Q: The target is the UPF0125 protein ASC76_17045 from Burkholderiales.

Its sequence: MASAEAAAPGLSISVAYSPRAGEVDQVELRLPAGATVADAVQASGLQARHPQAALEALPVGIWGAFCTRDAVLRDRDRVELYRPLRVDPKEARRRRQRAQVTPRR

The starting binder: QSPLEMLEKVLKSKAFKKRKRIIFNLIRKSNSKNKKIAKKAKKKLKKHVKKLFGDDDADDMYESFVNMMDIRVAANQ

A model of the two together, with the target as the first chain:
Amino acid sequence: MASAEAAAPGLSISVAYSPRAGEVDQVELRLPAGATVADAVQASGLQARHPQAALEALPVGIWGAFCTRDAVLRDRDRVELYRPLRVDPKEARRRRQRAQVTPRR
Amino acid sequence: QSPLEMLEKVLKSKAFKKRKRIIFNLIRKSNSKNKKIAKKAKKKLKKHVKKLFGDDDADDMYESFVNMMDIRVAANQ
Repeated sequence: MASAEAAAPGLSISVAYSPRAGEVDQVELRLPAGATVADAVQASGLQARHPQAALEALPVGIWGAFCTRDAVLRDRDRVELYRPLRVDPKEARRRRQRAQVTPRR
Repeated sequence: QSPLEMLEKVLKSKAFKKRKRIIFNLIRKSNSKNKKIAKKAKKKLKKHVKKLFGDDDADDMYESFVNMMDIRVAANQ
């Protein structure tokens, strides 16, 4: 059948998000050359699958290296959306220490 | 130092790179449906996290670190 079309040259990209420990939702995409991390996240459809999270606000990375959404993709890049990071560890320790009970008043 | 900066520093460190394979295996085991295996793996993971982040920061960084590892382990399967 002469109607089959060869895909334009492009990028093989994956996008991964872990909504909770031990769970990873990963999507494989074809994107045009020059596509950005933002393009990959939008094209992935992950936001619709995880409406409880604001994926556009999450930290992102490529193969474990943090980057911005403006970063231009290379073939076989793996875009990673990370769950929100905790507030400053020293502040978390202060909160735990303040949980000591005052005996009275 | 922000949690992001602490994570980046550890992930680039020689100490993490030397432990990477062991940590990935423990992450897989910690997600096992067998609760005994998962519990043992989590205990071992906490020891490695203490080595990487130090005793003062380990408990606070554990969840952020595990989150990063879950995504990276999936890529290496």

A: Every structure and binding outcome here is a computed prediction, with no experimental measurement behind it.

Q: What do E8→R in the binder's first helix and I71→R in its fourth do?

A: Predicted binding is far weaker. In the parent, the best design so far, E8 rests against target F66, while I71 nestles among target S18, E80 and Y82, its backbone hydrogen-bonding to R78. The candidate has no reliable placement. A long, charged arginine may fit badly near R78, though either edit could be responsible.

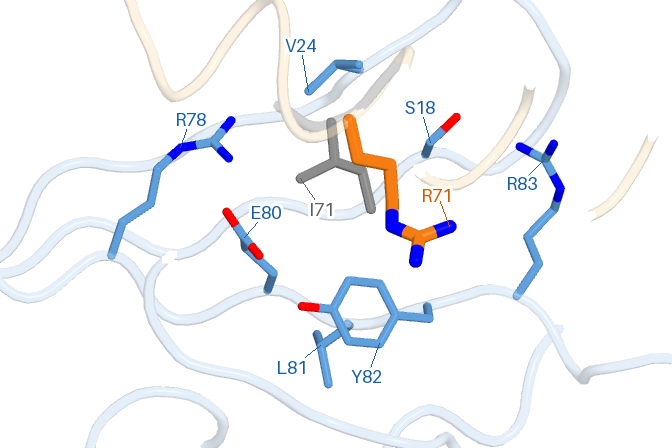
I71→R overlaid on the parent's pose near R78, E80 and Y82, with the old side chain gray, the new one orange and target residues blue. The close-ups each come from a single predicted structure, whose polar contacts are dashed; some don't hold up in repeat predictions, and the text doesn't count them.

Q: What about P3→L and L4→Q, both in the first helix?

A: Computed binding hardly moves, so the parent stays. Leucine keeps proline's contact with target L85 but loses D88 and P89. Glutamine still meets target F66, as L4 does, and adds L85, while binder D60 gains a salt bridge to target R95. These gains and losses may cancel.

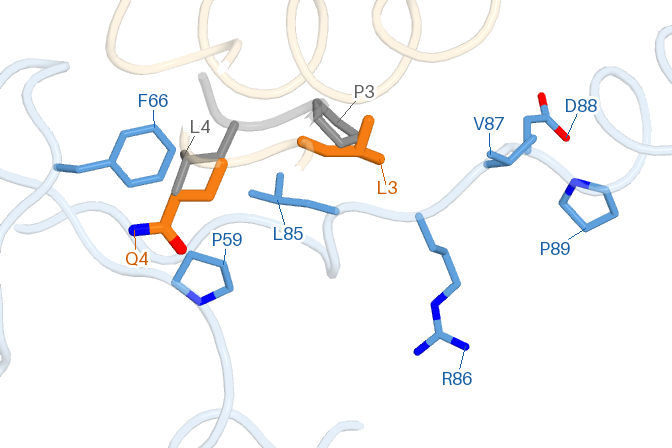
P3→L and L4→Q beside target F66, L85, D88 and P89.

Q: And D56→Q with D60→E, in the fourth helix?

A: They make no real difference in silico. D56 only grazes target R93, and glutamine finds no lasting partner. Lengthening D60 trades its contact with target P89 for glancing ones with D88 and E91. Neither original contact seems essential.

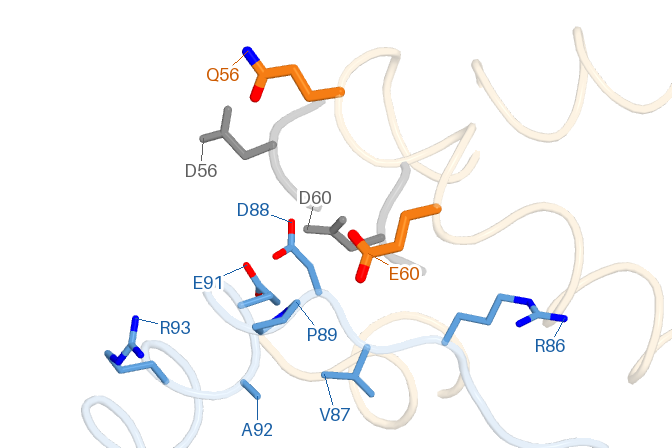
D56→Q and D60→E near target D88, P89, E91 and R93.

Q: How does P3→F fare with S64→E, in the fourth helix?

A: The pair is expected to hurt. P3 lies against target L85, D88 and P89, and S64 brushes L85 and R86. Both replacements are larger and might crowd this loop, but the candidate's position is too uncertain to tell.

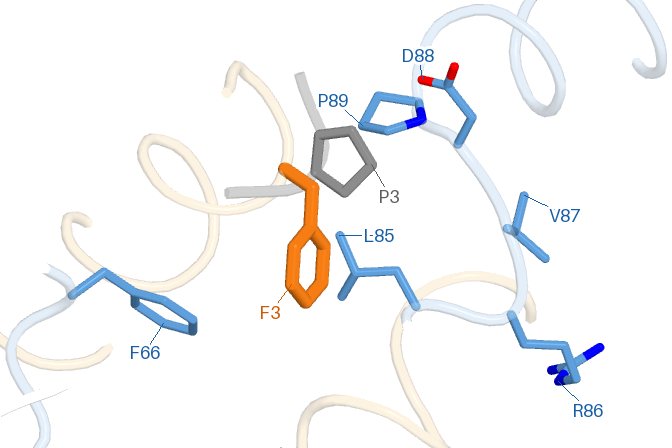
P3→F beside target L85, D88 and P89.

Q: What happens with D59→V and A74→S, both in the fourth helix?

A: Predicted binding stays level. Position 59 makes no lasting contact either way. Serine keeps alanine's contact with target V24 and adds a hydrogen bond to R78, and binder I71 now reaches V24 too. An exposed hydrogen bond may earn little because water competes for it.

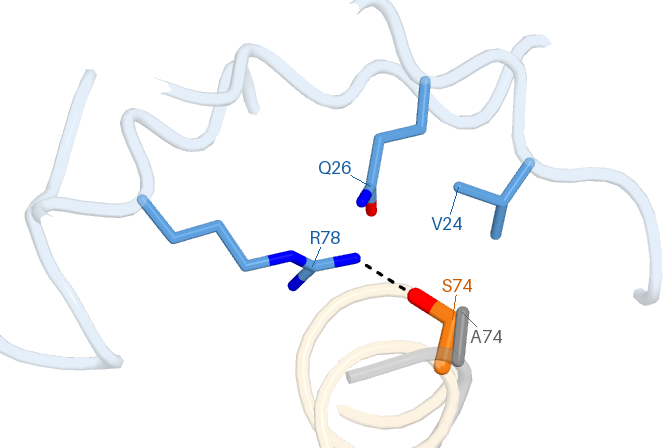
A74→S with target V24, Q26 and R78.

Q: What follows from E8→V with D57→N, in the fourth helix?

A: Computed binding goes down. In the parent, E8 touches target F66 and D57 forms a salt bridge with target R93. Valine is shorter and less suited to a helix, and asparagine removes the charge. Either could matter, and no dependable pose emerges to separate them.

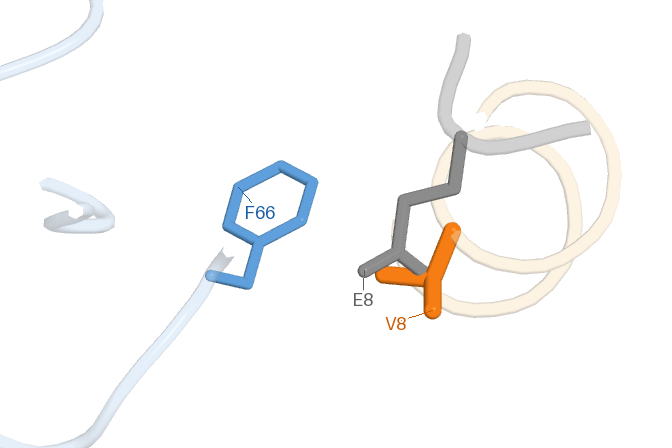
E8→V next to target F66.

Q: And D56→Y with N67→E, in the fourth helix?

A: This candidate underperforms in silico. N67 lies against target R83 and hydrogen-bonds to it, whereas D56 only skims R93. Glutamate could in principle pair with R83, but the complex is not placed with confidence, leaving the cause open.

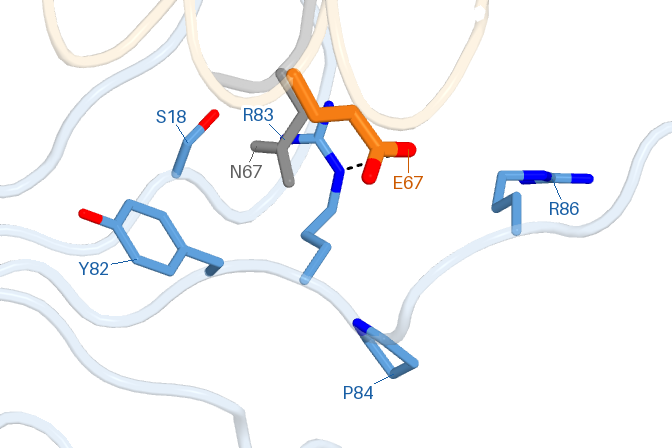
N67→E near target Y82, R83 and R86.

Q: What about L4→I with V73→A, in the fourth helix?

A: They are predicted to boost binding greatly, and this candidate becomes the parent. Isoleucine keeps leucine's contact with target F66 and also reaches L85, a good chemical match for both nonpolar side chains. Position 73 stays clear of the target, though alanine may steady the helix. Binder N67 loses its hydrogen bond to target R83. Neither edit can take sole credit, especially since Q4 also reaches L85 without any overall gain.

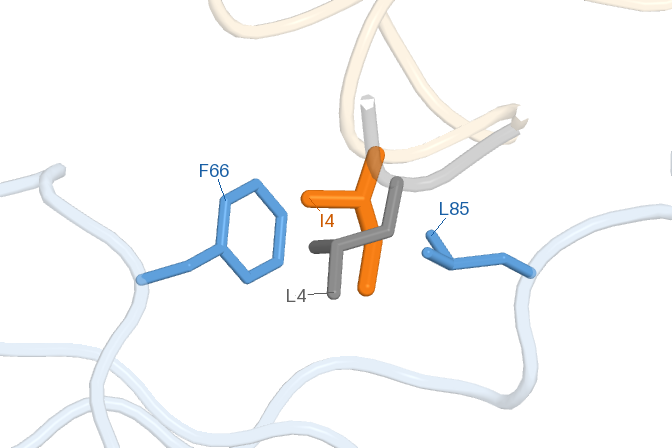
L4→I with target F66 and L85.

Q: How do M68→K and I71→A, in the fourth helix, compare with this parent?

A: Computed binding drops sharply. Lysine keeps methionine's contacts with target F66 and Y82 and hydrogen-bonds to the backbone of G64, but brings charge to an aromatic patch. Alanine retains target Y82 and the backbone bond to R78, yet loses S18 and E80. Binder D70 also loses its hydrogen bond to target G22. New contacts elsewhere, including a salt bridge from binder E63 to target R86, apparently cannot compensate.

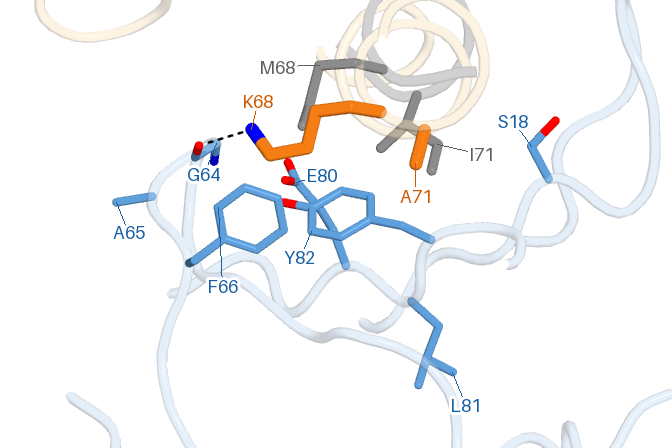
M68→K and I71→A among target S18, G64, F66, E80 and Y82.

Q: What do I4→E and M68→F do?

A: Predicted binding is weaker. Glutamate still touches target F66 and L85, but its charge probably suits them poorly. Rigid phenylalanine keeps target Y82 and picks up G64 while losing F66. Binder R72 now meets target W63 and forms a salt bridge with E80, but also approaches the like-charged R78.

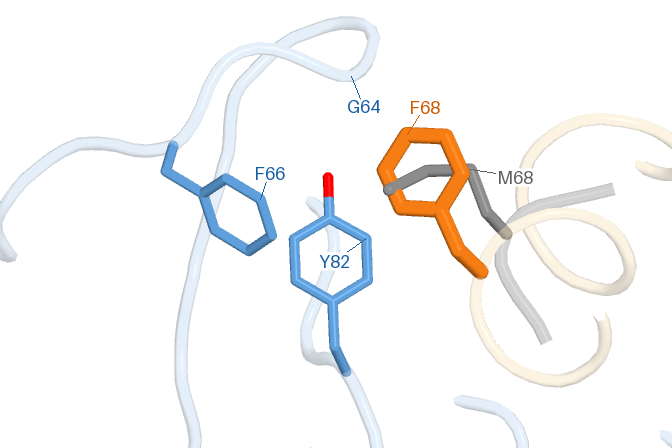
M68→F with target G64, F66 and Y82.

Q: And P3→K with I71→D?

A: They are expected to hurt badly. In the parent, P3 touches target L85 and P89, and I71 fills the space by S18, E80 and Y82. Both edits replace nonpolar side chains with charges, and aspartate might be repelled by E80. That remains an inference, as the candidate has no trustworthy pose.

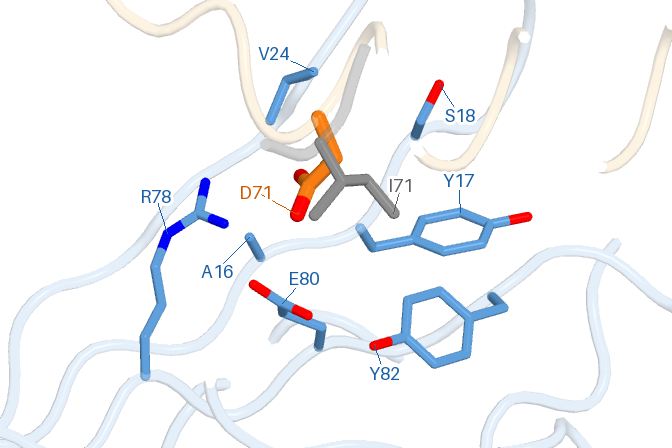
I71→D overlaid on the parent's pose near target S18, R78, E80 and Y82.

Q: What comes of M61→L and D70→E, in the fourth helix?

A: This candidate outperforms the parent in silico and replaces it. Position 61 has no steady partner before or after. The longer glutamate keeps aspartate's hydrogen bond to the backbone of target G22 and adds contact with A21, while binder M68 gains target G64. Better reach toward the A21–G22 loop is a plausible reason, though both edits arrive together.

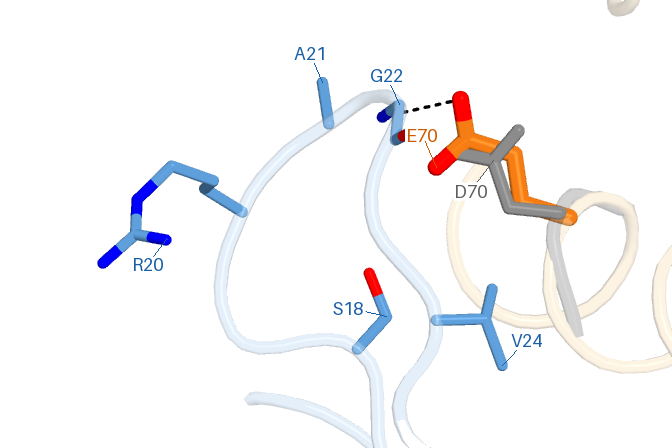
D70→E beside target R20, A21 and G22.

Q: How about D60→L and N67→L?

A: The pair is predicted to diminish binding severely. In this parent, D60 leans on target V87 and N67 on R83. Leucines may suit this arginine-rich stretch less well than polar residues, but no convincing placement is found to support that reading.

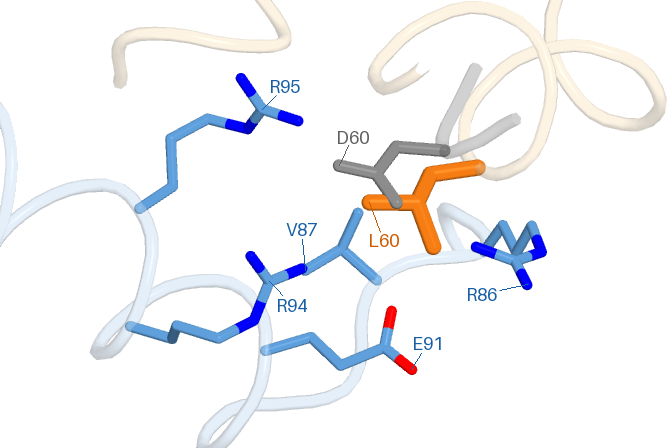
D60→L overlaid on the parent's pose near target R86, V87, R94 and R95.

Q: What about K20→E, in the second helix, with L61→M?

A: Computed binding is essentially unchanged. Neither position holds on to the target before or after, and a new salt bridge from binder E63 to target R83 brings no evident benefit.

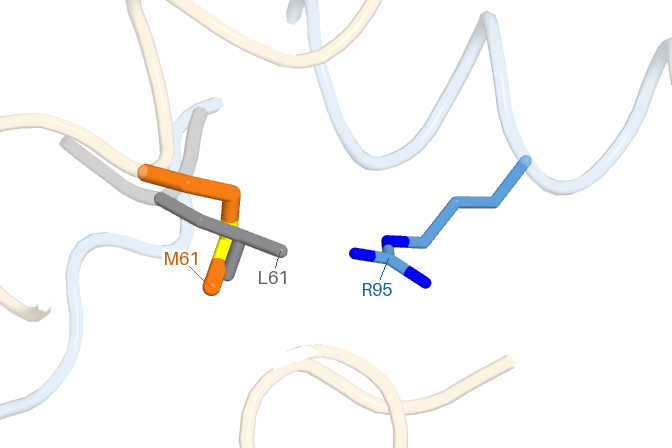
L61→M with target R95.

Q: And K50→R, in the third helix, with L61→M?

A: Predicted binding again holds steady, and the parent stays. Both edits are conservative and make no lasting target contact. Restoring methionine costs nothing apparent in either pairing, which suggests that D70→E accounts for the earlier gain.

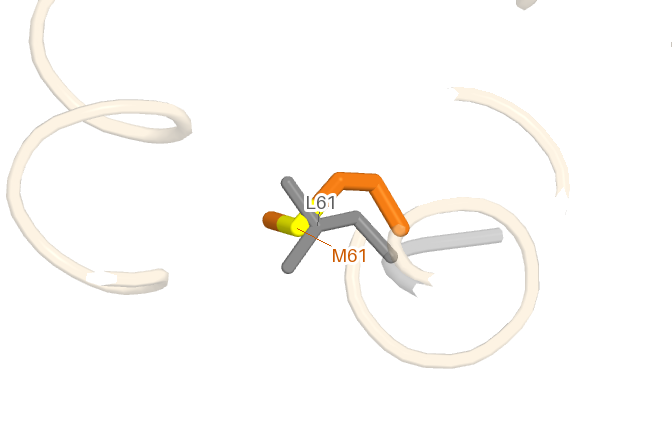
L61→M, with no target residue close enough to be drawn.

Q: What do D57→R and I71→M do?

A: Computed binding falls. Position 57 has no stable contact in this parent or the candidate. Methionine keeps target E80, Y82 and the backbone bond to R78, and trades S18 for A16, Y17 and V24. Binder N67 gains a hydrogen bond to the backbone of target R83. The wider contacts do not explain the decline. Flexible methionine may fit less snugly than isoleucine, or R57 may be repelled by the target's basic tail.

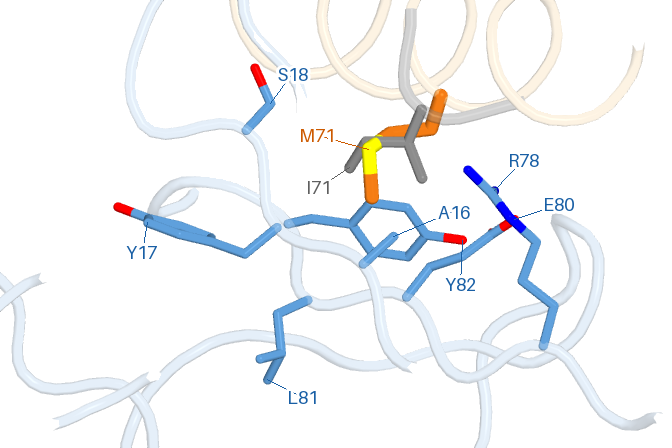
I71→M among target A16, Y17, S18, E80 and Y82.

Q: Which design is best overall?

A: The one carrying L4→I, M61→L, D70→E and V73→A. Its predicted binding is far stronger than the starting binder's, and its interface is modelled with confidence.

Its sequence: QSPIEMLEKVLKSKAFKKRKRIIFNLIRKSNSKNKKIAKKAKKKLKKHVKKLFGDDDADDLYESFVNMMEIRAAANQ

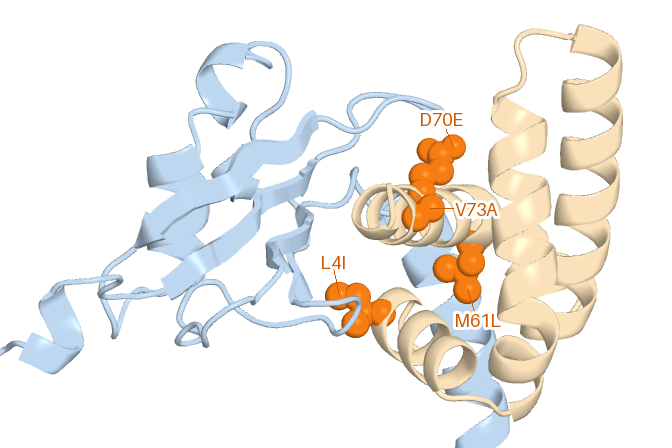
The final complex, with the target pale blue, the binder pale orange and side chains that differ from the start as orange spheres.

Q: What does this target want from a binder?

A: The predictions favor nonpolar side chains from the first and fourth helices against target F66, Y82 and L85. Binder I4 spans F66 and L85, supported by P3, L7 and E8, while flexible M68 covers G64, F66 and Y82. Isoleucine is favored at binder position 71, against target S18, E80 and Y82: every candidate with a charged, smaller or more flexible residue there has weaker predicted binding, although each carries a second edit.

Around this core, the predictions favor binder E70 reaching the backbone of target G22, polar N67 beside R83, and small residues at 74 and 75 against V24, W63 and R78. Binder positions 20, 50, 59 and 61 appear tolerant. Avoid charges at 4, 68 and 71, and leucines at 60 and 67 together. Added salt bridges and hydrogen bonds do not reliably improve computed binding, so preserving the nonpolar fit comes first.